The nanobody in this series covered a patch of integrase made of a short, exposed strand near the N-terminus and the helices and loops beside it. In the starting model, the binder's CDR3 loop ran along that strand, paired with it backbone to backbone. CDR2 and part of the framework rested against the neighboring helical surface, where hydrophobic side chains mix with polar and charged ones.

The target sequence: MSRDPSVIDVQAEIAHWQARHAQGNLGAGKFSELSPVVKMACDIYLQAPRSSDQERLRLFRDRLEHHFISSSTQSNYEQLATDCWQRLGTRNR

The starting nanobody: QWQLVESGGGLVQAGGSLRLSCTASGRGGIIKGDGWYRQTAGNEREWVAFIYAGGSTAYADSVKGRFTISRDNAKNTVYLQMNSLKPEDTAVYYCARTVYDPGKYKLYLYWGQGTPVTVSS

Every structure here was modeled, and every verdict on binding is a prediction from those models, not a measurement. Each design carried one new mutation and was compared with the baseline, meaning the best design up to that point. Residues are numbered sequentially along each chain, not by an antibody scheme.

## Design 1: Tyr52 to Phe

Changing tyrosine 52 to phenylalanine in CDR2 was predicted to make the nanobody bind far worse. Tyr52 had hydrogen bonded to the target's Gln47 while resting against that residue and Arg63. With phenylalanine, the binder could not be placed reliably. Only the hydroxyl was removed, which suggests that this polar patch needs more than a bare ring.

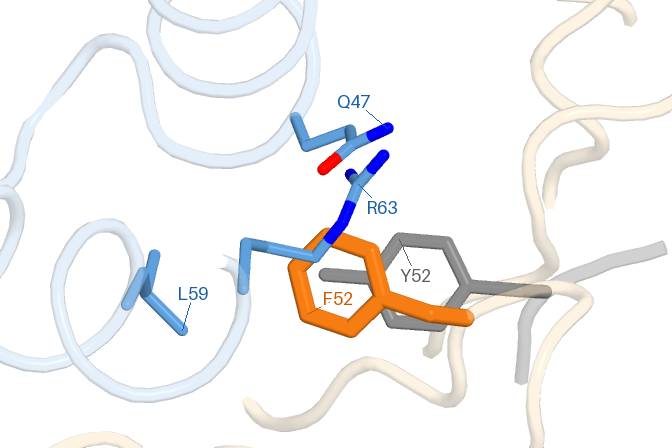
Tyr52 to Phe, with the old side chain in gray, the new one in orange, and target residues Gln47, Leu59 and Arg63 in blue. Dashes in these pictures mark polar contacts in a single prediction; some don't hold up in repeat predictions, and the text doesn't count them.

## Design 2: Lys106 to Phe

The calculation strongly disfavored lysine 106 to phenylalanine in CDR3. Lys106 had lain across Val7 and Asp9 of the target strand, and the variant had no dependable binding position. A flexible chain with a positive tip plausibly suits a valine and an aspartate better than a rigid, uncharged ring does.

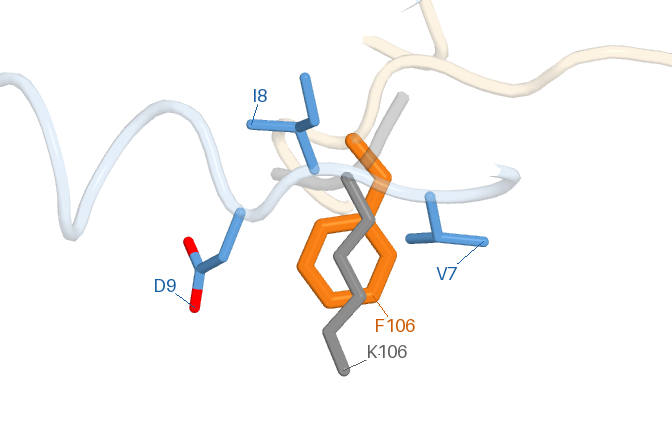
Lys106 to Phe beside the target's Val7, Ile8 and Asp9.

## Design 3: Leu107 to Phe

Mutating leucine 107 to phenylalanine was expected to hurt badly. This CDR3 residue had hydrogen bonded to the target's Ile8, backbone to backbone, and nestled among Val10, Cys42, Asp43 and Leu46, where strand meets helix. No trustworthy complex emerged for the variant, perhaps because the ring was too bulky for that space.

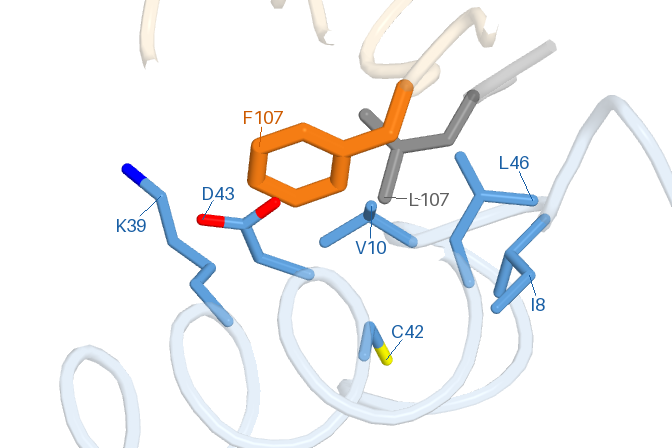
Leu107 to Phe among target residues Ile8, Val10, Lys39, Cys42, Asp43 and Leu46.

## Design 4: Tyr108 to Leu

The design taking tyrosine 108 to leucine was predicted to bind much worse. In the baseline, this CDR3 tyrosine covered the target's Pro5 and Val7; with leucine, the binder's placement became uncertain. Aromatic rings often sit well against proline, and a branched side chain may be a poor substitute for that flat face.

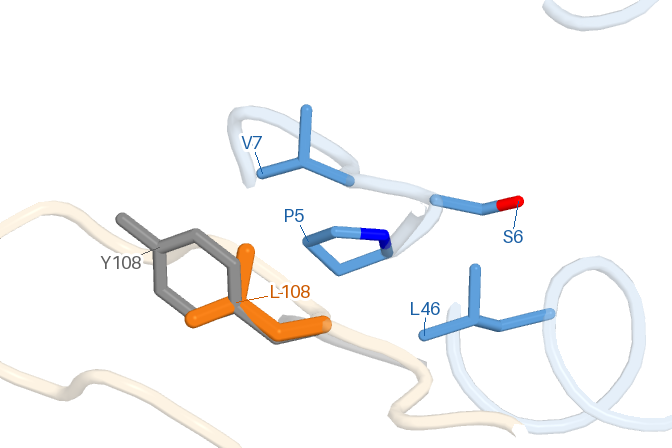
Tyr108 to Leu, overlaid on the baseline's pose, with target residues Pro5, Ser6, Val7 and Leu46.

## Design 5: Tyr108 to Gly

Tyrosine 108 to glycine was disfavored by the calculation, though less severely than leucine. Glycine left no side chain to cover the target's Pro5 and Val7, and the modeled complex was unreliable. The contacts do not explain why removing the side chain cost less than replacing it with leucine.

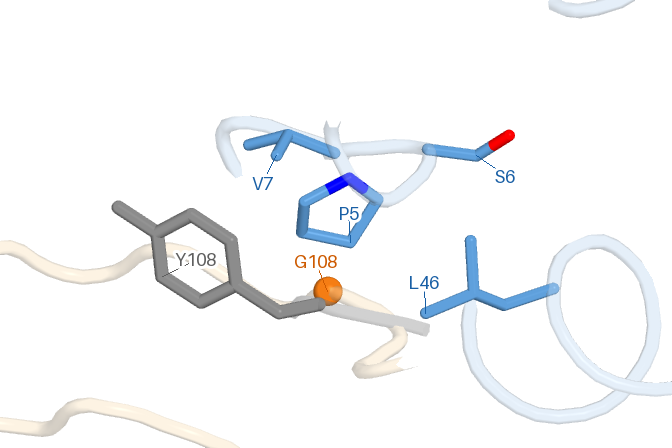
Tyr108 to Gly near the target's Pro5, Ser6, Val7 and Leu46.

## Design 6: Tyr100 to Phe

Changing tyrosine 100 to phenylalanine in CDR3 was expected to help. Tyr100 had leaned on the target's Val10, whereas Phe100 only grazed it. The gains appeared at the binder's Tyr105, which now contacted Val10 and made a new backbone hydrogen bond with the target's Gln11. Losing the hydroxyl may have let the loop settle more closely against the end of the strand. This design became the baseline.

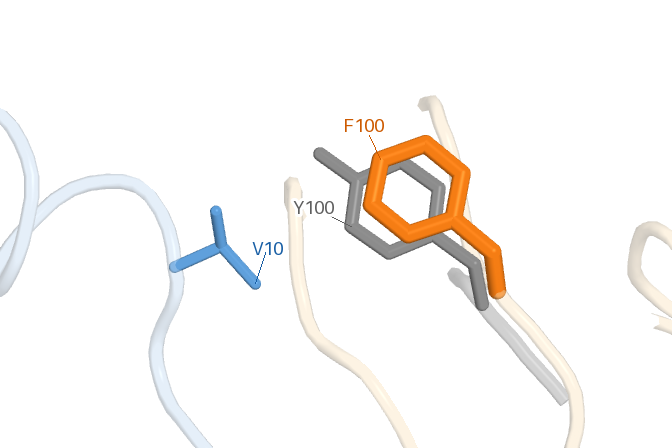
Tyr100 to Phe next to the target's Val10.

## Design 7: Tyr105 to Asp

On the new baseline, tyrosine 105 to aspartate was heavily disfavored by the calculation. Tyr105 had paired its backbone with the target's Val10 and Gln11, lain against both, and touched Lys39, with which it also formed a hydrogen bond. The variant yielded no credible arrangement. Although aspartate might seem a natural partner for lysine, a short, charged side chain probably could not replace the ring's broad contact surface.

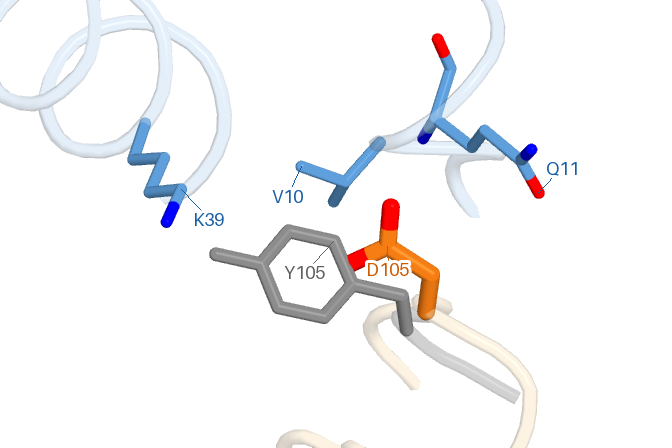
Tyr105 to Asp with target residues Val10, Gln11 and Lys39.

## Design 8: Tyr108 to Leu, with Phe100

Tyrosine 108 to leucine, now alongside Phe100, was again expected to hurt a great deal. This time the model did place the binder, and Leu108 touched the target's Val7 just as Tyr108 did in the baseline. That contact therefore does not account for the drop.

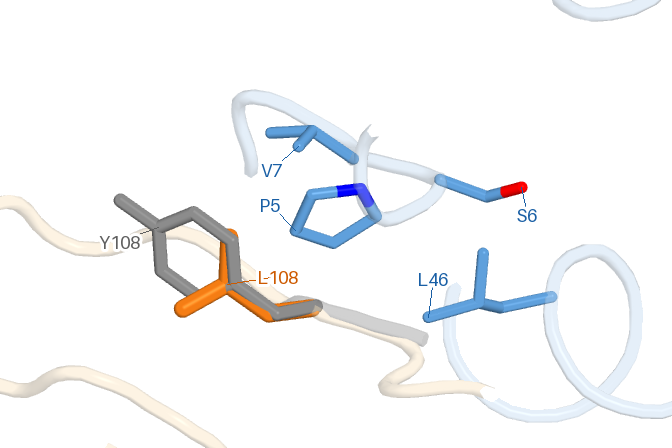
Tyr108 to Leu shown against the target's Pro5, Ser6, Val7 and Leu46.

## Design 9: Leu109 to Phe

After mutation of leucine 109 to phenylalanine, the nanobody was predicted to bind far worse. Leu109 had continued the CDR3 backbone pairing at the target's Ser6 and contacted both Ser6 and Leu46. The variant's position on the target was unresolved. As at position 107, a ring may not fit where leucine bridges strand and helix.

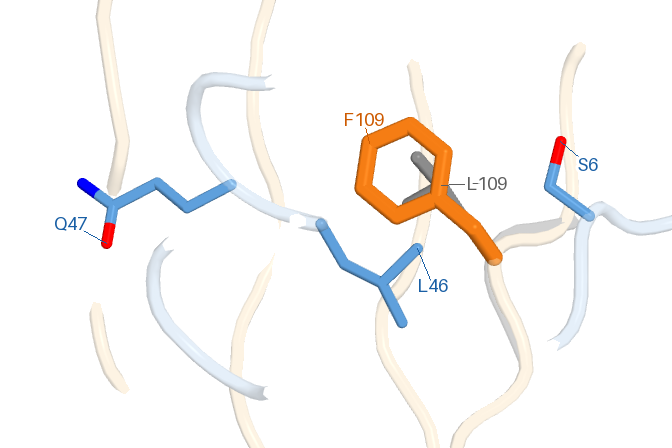
Leu109 to Phe beside target residues Ser6, Leu46 and Gln47.

## Design 10: Tyr108 to Met

The calculation sharply disfavored tyrosine 108 to methionine. Where the baseline had its ring against the target's Val7, the variant gave no reliable complex to inspect. Methionine is hydrophobic and more adaptable than leucine, so those qualities alone appeared insufficient here.

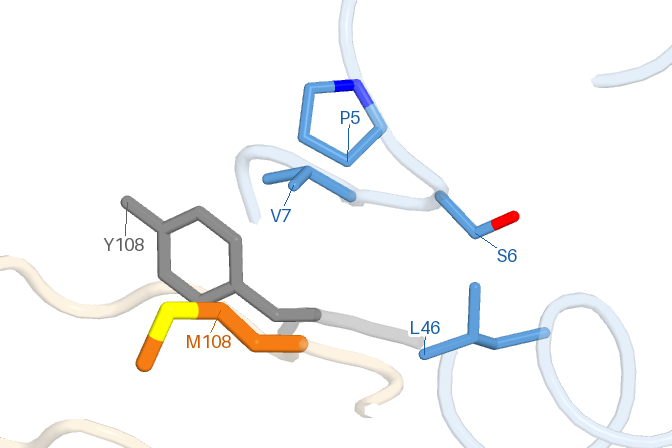
Tyr108 to Met with the target's Pro5, Ser6, Val7 and Leu46.

## Design 11: Tyr108 to Ala

Trimming tyrosine 108 to alanine was expected to hurt severely. A methyl group offers little to replace the ring's contact with the target's Val7, and the binding geometry became uncertain. Every replacement tried here lacked a ring and fared worse, consistent with a need for tyrosine's shape. Size alone did not order the results, since glycine cost the least.

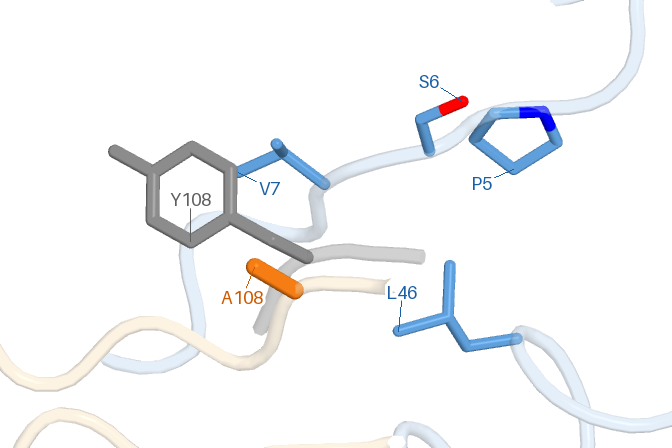
Tyr108 to Ala near target residues Pro5, Ser6, Val7 and Leu46.

## Design 12: Lys32 to Tyr

In CDR1, lysine 32 to tyrosine gave a design predicted to bind much worse. Lys32 had formed a salt bridge with the target's Asp43 in the starting model, but only brushed it in the current baseline. The tyrosine variant could not be positioned with any certainty, possibly because a large ring crowded this polar spot.

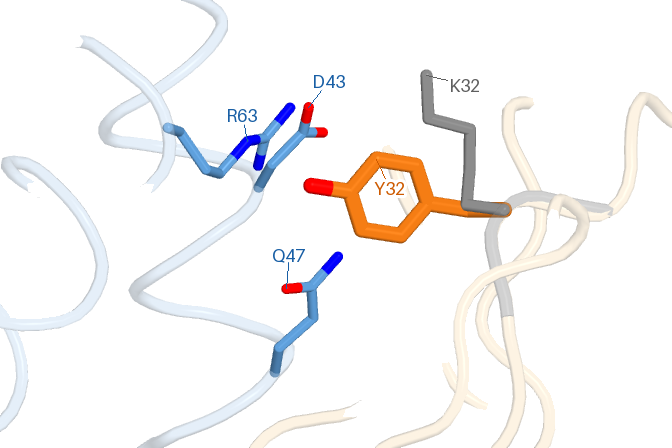
Lys32 to Tyr, overlaid on the baseline's pose, with target residues Asp43, Gln47 and Arg63.

## Design 13: Lys32 to Asn

Lysine 32 to asparagine was favored by the calculation. In place of lysine's glancing contact, Asn32 hydrogen bonded to the target's Asp43, and the binder's Tyr105 picked up a contact with the target's Ile14. An amide can donate a hydrogen bond to a carboxylate while taking up little room, which may explain its advantage over both lysine and tyrosine. Asn32 joined Phe100 in the baseline.

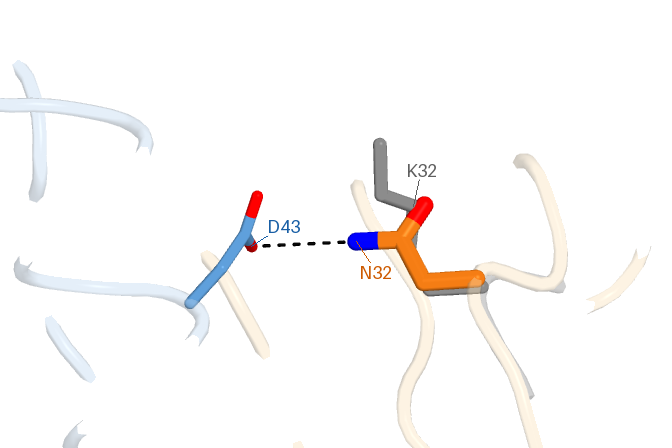
Lys32 to Asn next to the target's Asp43.

## Design 14: Thr98 to Met

The design changing threonine 98 to methionine, near the base of CDR3, was predicted to bind better. Thr98 had scarcely reached the target's Leu46, while Met98 lay against both Leu46 and Gln47. The longer, flexible side chain probably filled space that threonine had left open.

Elsewhere, the binder's Tyr52 and Tyr108 regained close contact with the target's Gln47 and Pro5, respectively, and its Trp111 hydrogen bonded to the target's Ser6. In exchange, Asn32 lost its hydrogen bond to Asp43, Tyr105 left Ile14, and Leu109 no longer pressed against Ser6, though their backbone pairing held. Met98 was carried forward with Asn32 and Phe100.

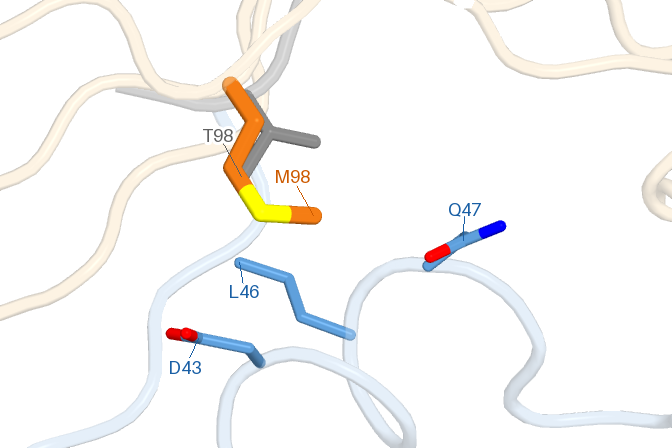
Thr98 to Met beside target residues Asp43, Leu46 and Gln47.

## Design 15: Tyr105 to Phe

Tyrosine 105 to phenylalanine was expected to make little difference. Phe105 kept the same backbone hydrogen bonds and close contacts with the target's Val10 and Gln11. The earlier hydrogen bond to the target's Lys39 was already absent from this baseline, so the hydroxyl seemed dispensable. The baseline kept its tyrosine.

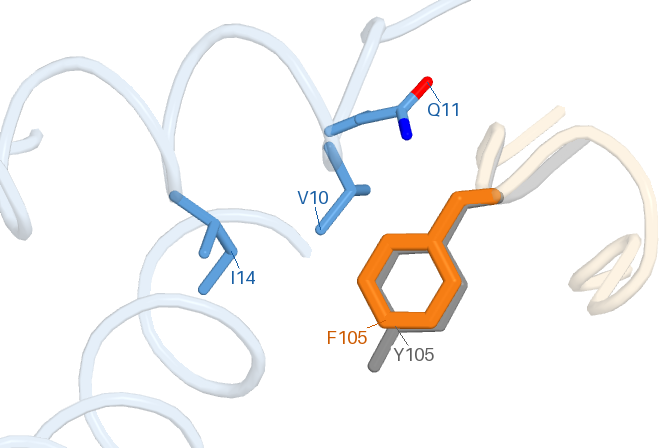
Tyr105 to Phe with the target's Val10, Gln11 and Ile14.

## Design 16: Lys106 to Leu

The calculation disfavored lysine 106 to leucine. Lysine had spanned the target's Val7 and Asp9, but leucine touched only Asp9. Next door, the binder's Leu107 gained contact with the target's Leu46 and lost it with Val10. Together with the phenylalanine result, this suggests that lysine's reach, and perhaps its charge, suited the site better than hydrophobic bulk.

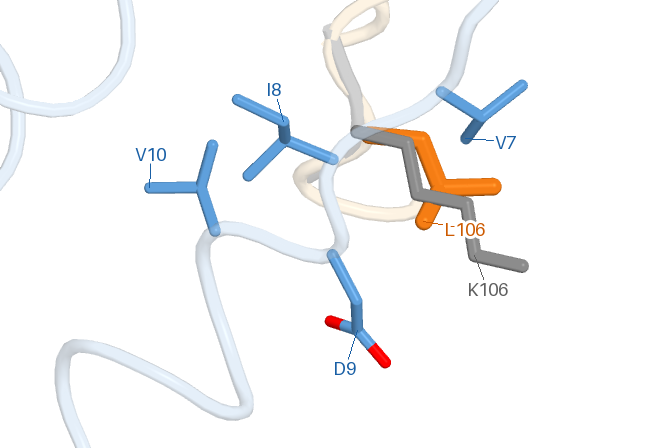
Lys106 to Leu along target residues Val7, Ile8, Asp9 and Val10.

## Design 17: Tyr105 to Trp

With tyrosine 105 changed to tryptophan, the nanobody was predicted to bind about as well as before. Trp105 preserved the backbone pairing and contacts with the target's Val10 and Gln11. The position appeared to accept different aromatic rings without rewarding the larger one, and the baseline stayed unchanged.

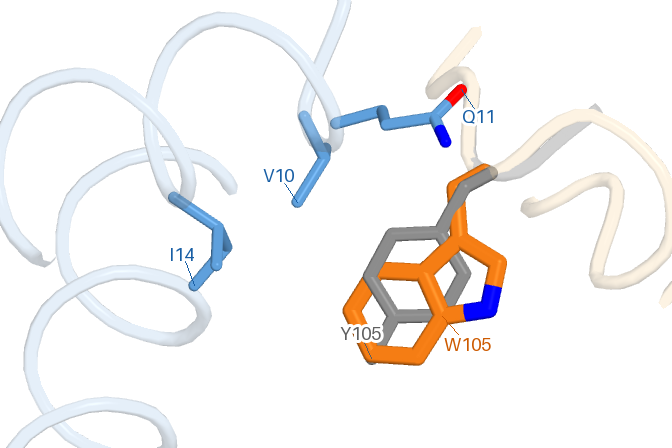
Tyr105 to Trp near the target's Val10, Gln11 and Ile14.

## Design 18: Phe50 to Lys

Mutating phenylalanine 50 to lysine in CDR2 was expected to hurt greatly. Phe50 had sat against the target's Gln47, as had the binder's Tyr37 and Tyr52. The variant produced no convincing complex. Lysine may have broken up this aromatic cluster while bringing a charge into a sheltered part of the interface.

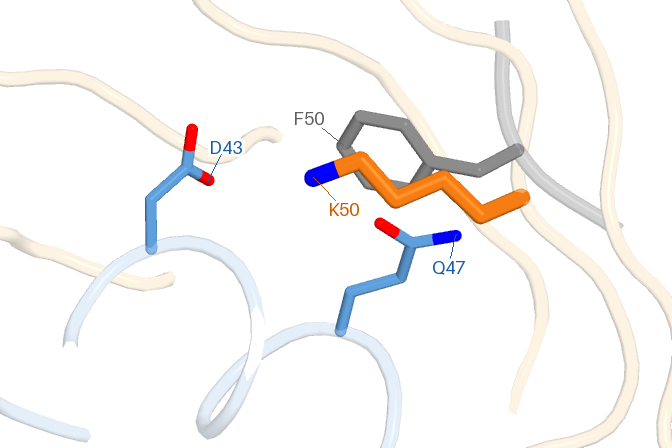
Phe50 to Lys with target residues Asp43 and Gln47.

## The resulting nanobody

Design 14 was the best overall, combining lysine 32 to asparagine, threonine 98 to methionine and tyrosine 100 to phenylalanine. It was predicted to bind far better than the starting nanobody, and its interface was modeled with confidence.

Its sequence: QWQLVESGGGLVQAGGSLRLSCTASGRGGIINGDGWYRQTAGNEREWVAFIYAGGSTAYADSVKGRFTISRDNAKNTVYLQMNSLKPEDTAVYYCARMVFDPGKYKLYLYWGQGTPVTVSS

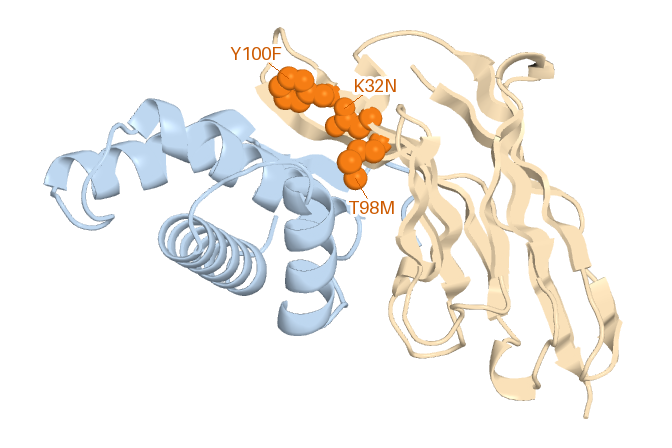
The whole final complex, with the target in pale blue, the binder in pale orange and the side chains that differ from the start as orange spheres.

## What this target wants from a binder

The predictions favored a CDR3 that paired with the target's exposed backbone between Ser6 and Gln11, through binder positions 105, 107 and 109. Along that stretch they preferred an aromatic ring at 105, lysine at 106, leucines at 107 and 109 facing the helix, and tyrosine at 108 over the target's Pro5 and Val7. Phenylalanine was favored over tyrosine at 100, where it ended up against the target's Lys39.

On the helical side, the target's Gln47 was the hub, surrounded by the binder's Tyr37, Trp47, Phe50, Tyr52 and Met98. The calculation favored a ring at 50, a hydroxyl-bearing ring at 52 and methionine's hydrophobic reach at 98. It also preferred a compact polar residue at 32, although that hydrogen bond did not persist in the final model. Salt bridges from the binder's Glu44 and Asp61 to the target's Arg50 and Arg58 lay alongside, but no mutation tested them.

The changes to avoid, according to the predictions, were adding rings at 32, 106, 107 or 109, putting leucine at 106, swapping the rings at 50 or 105 for the charged residues tried there, and giving up the hydroxyl at 52 or the ring at 108.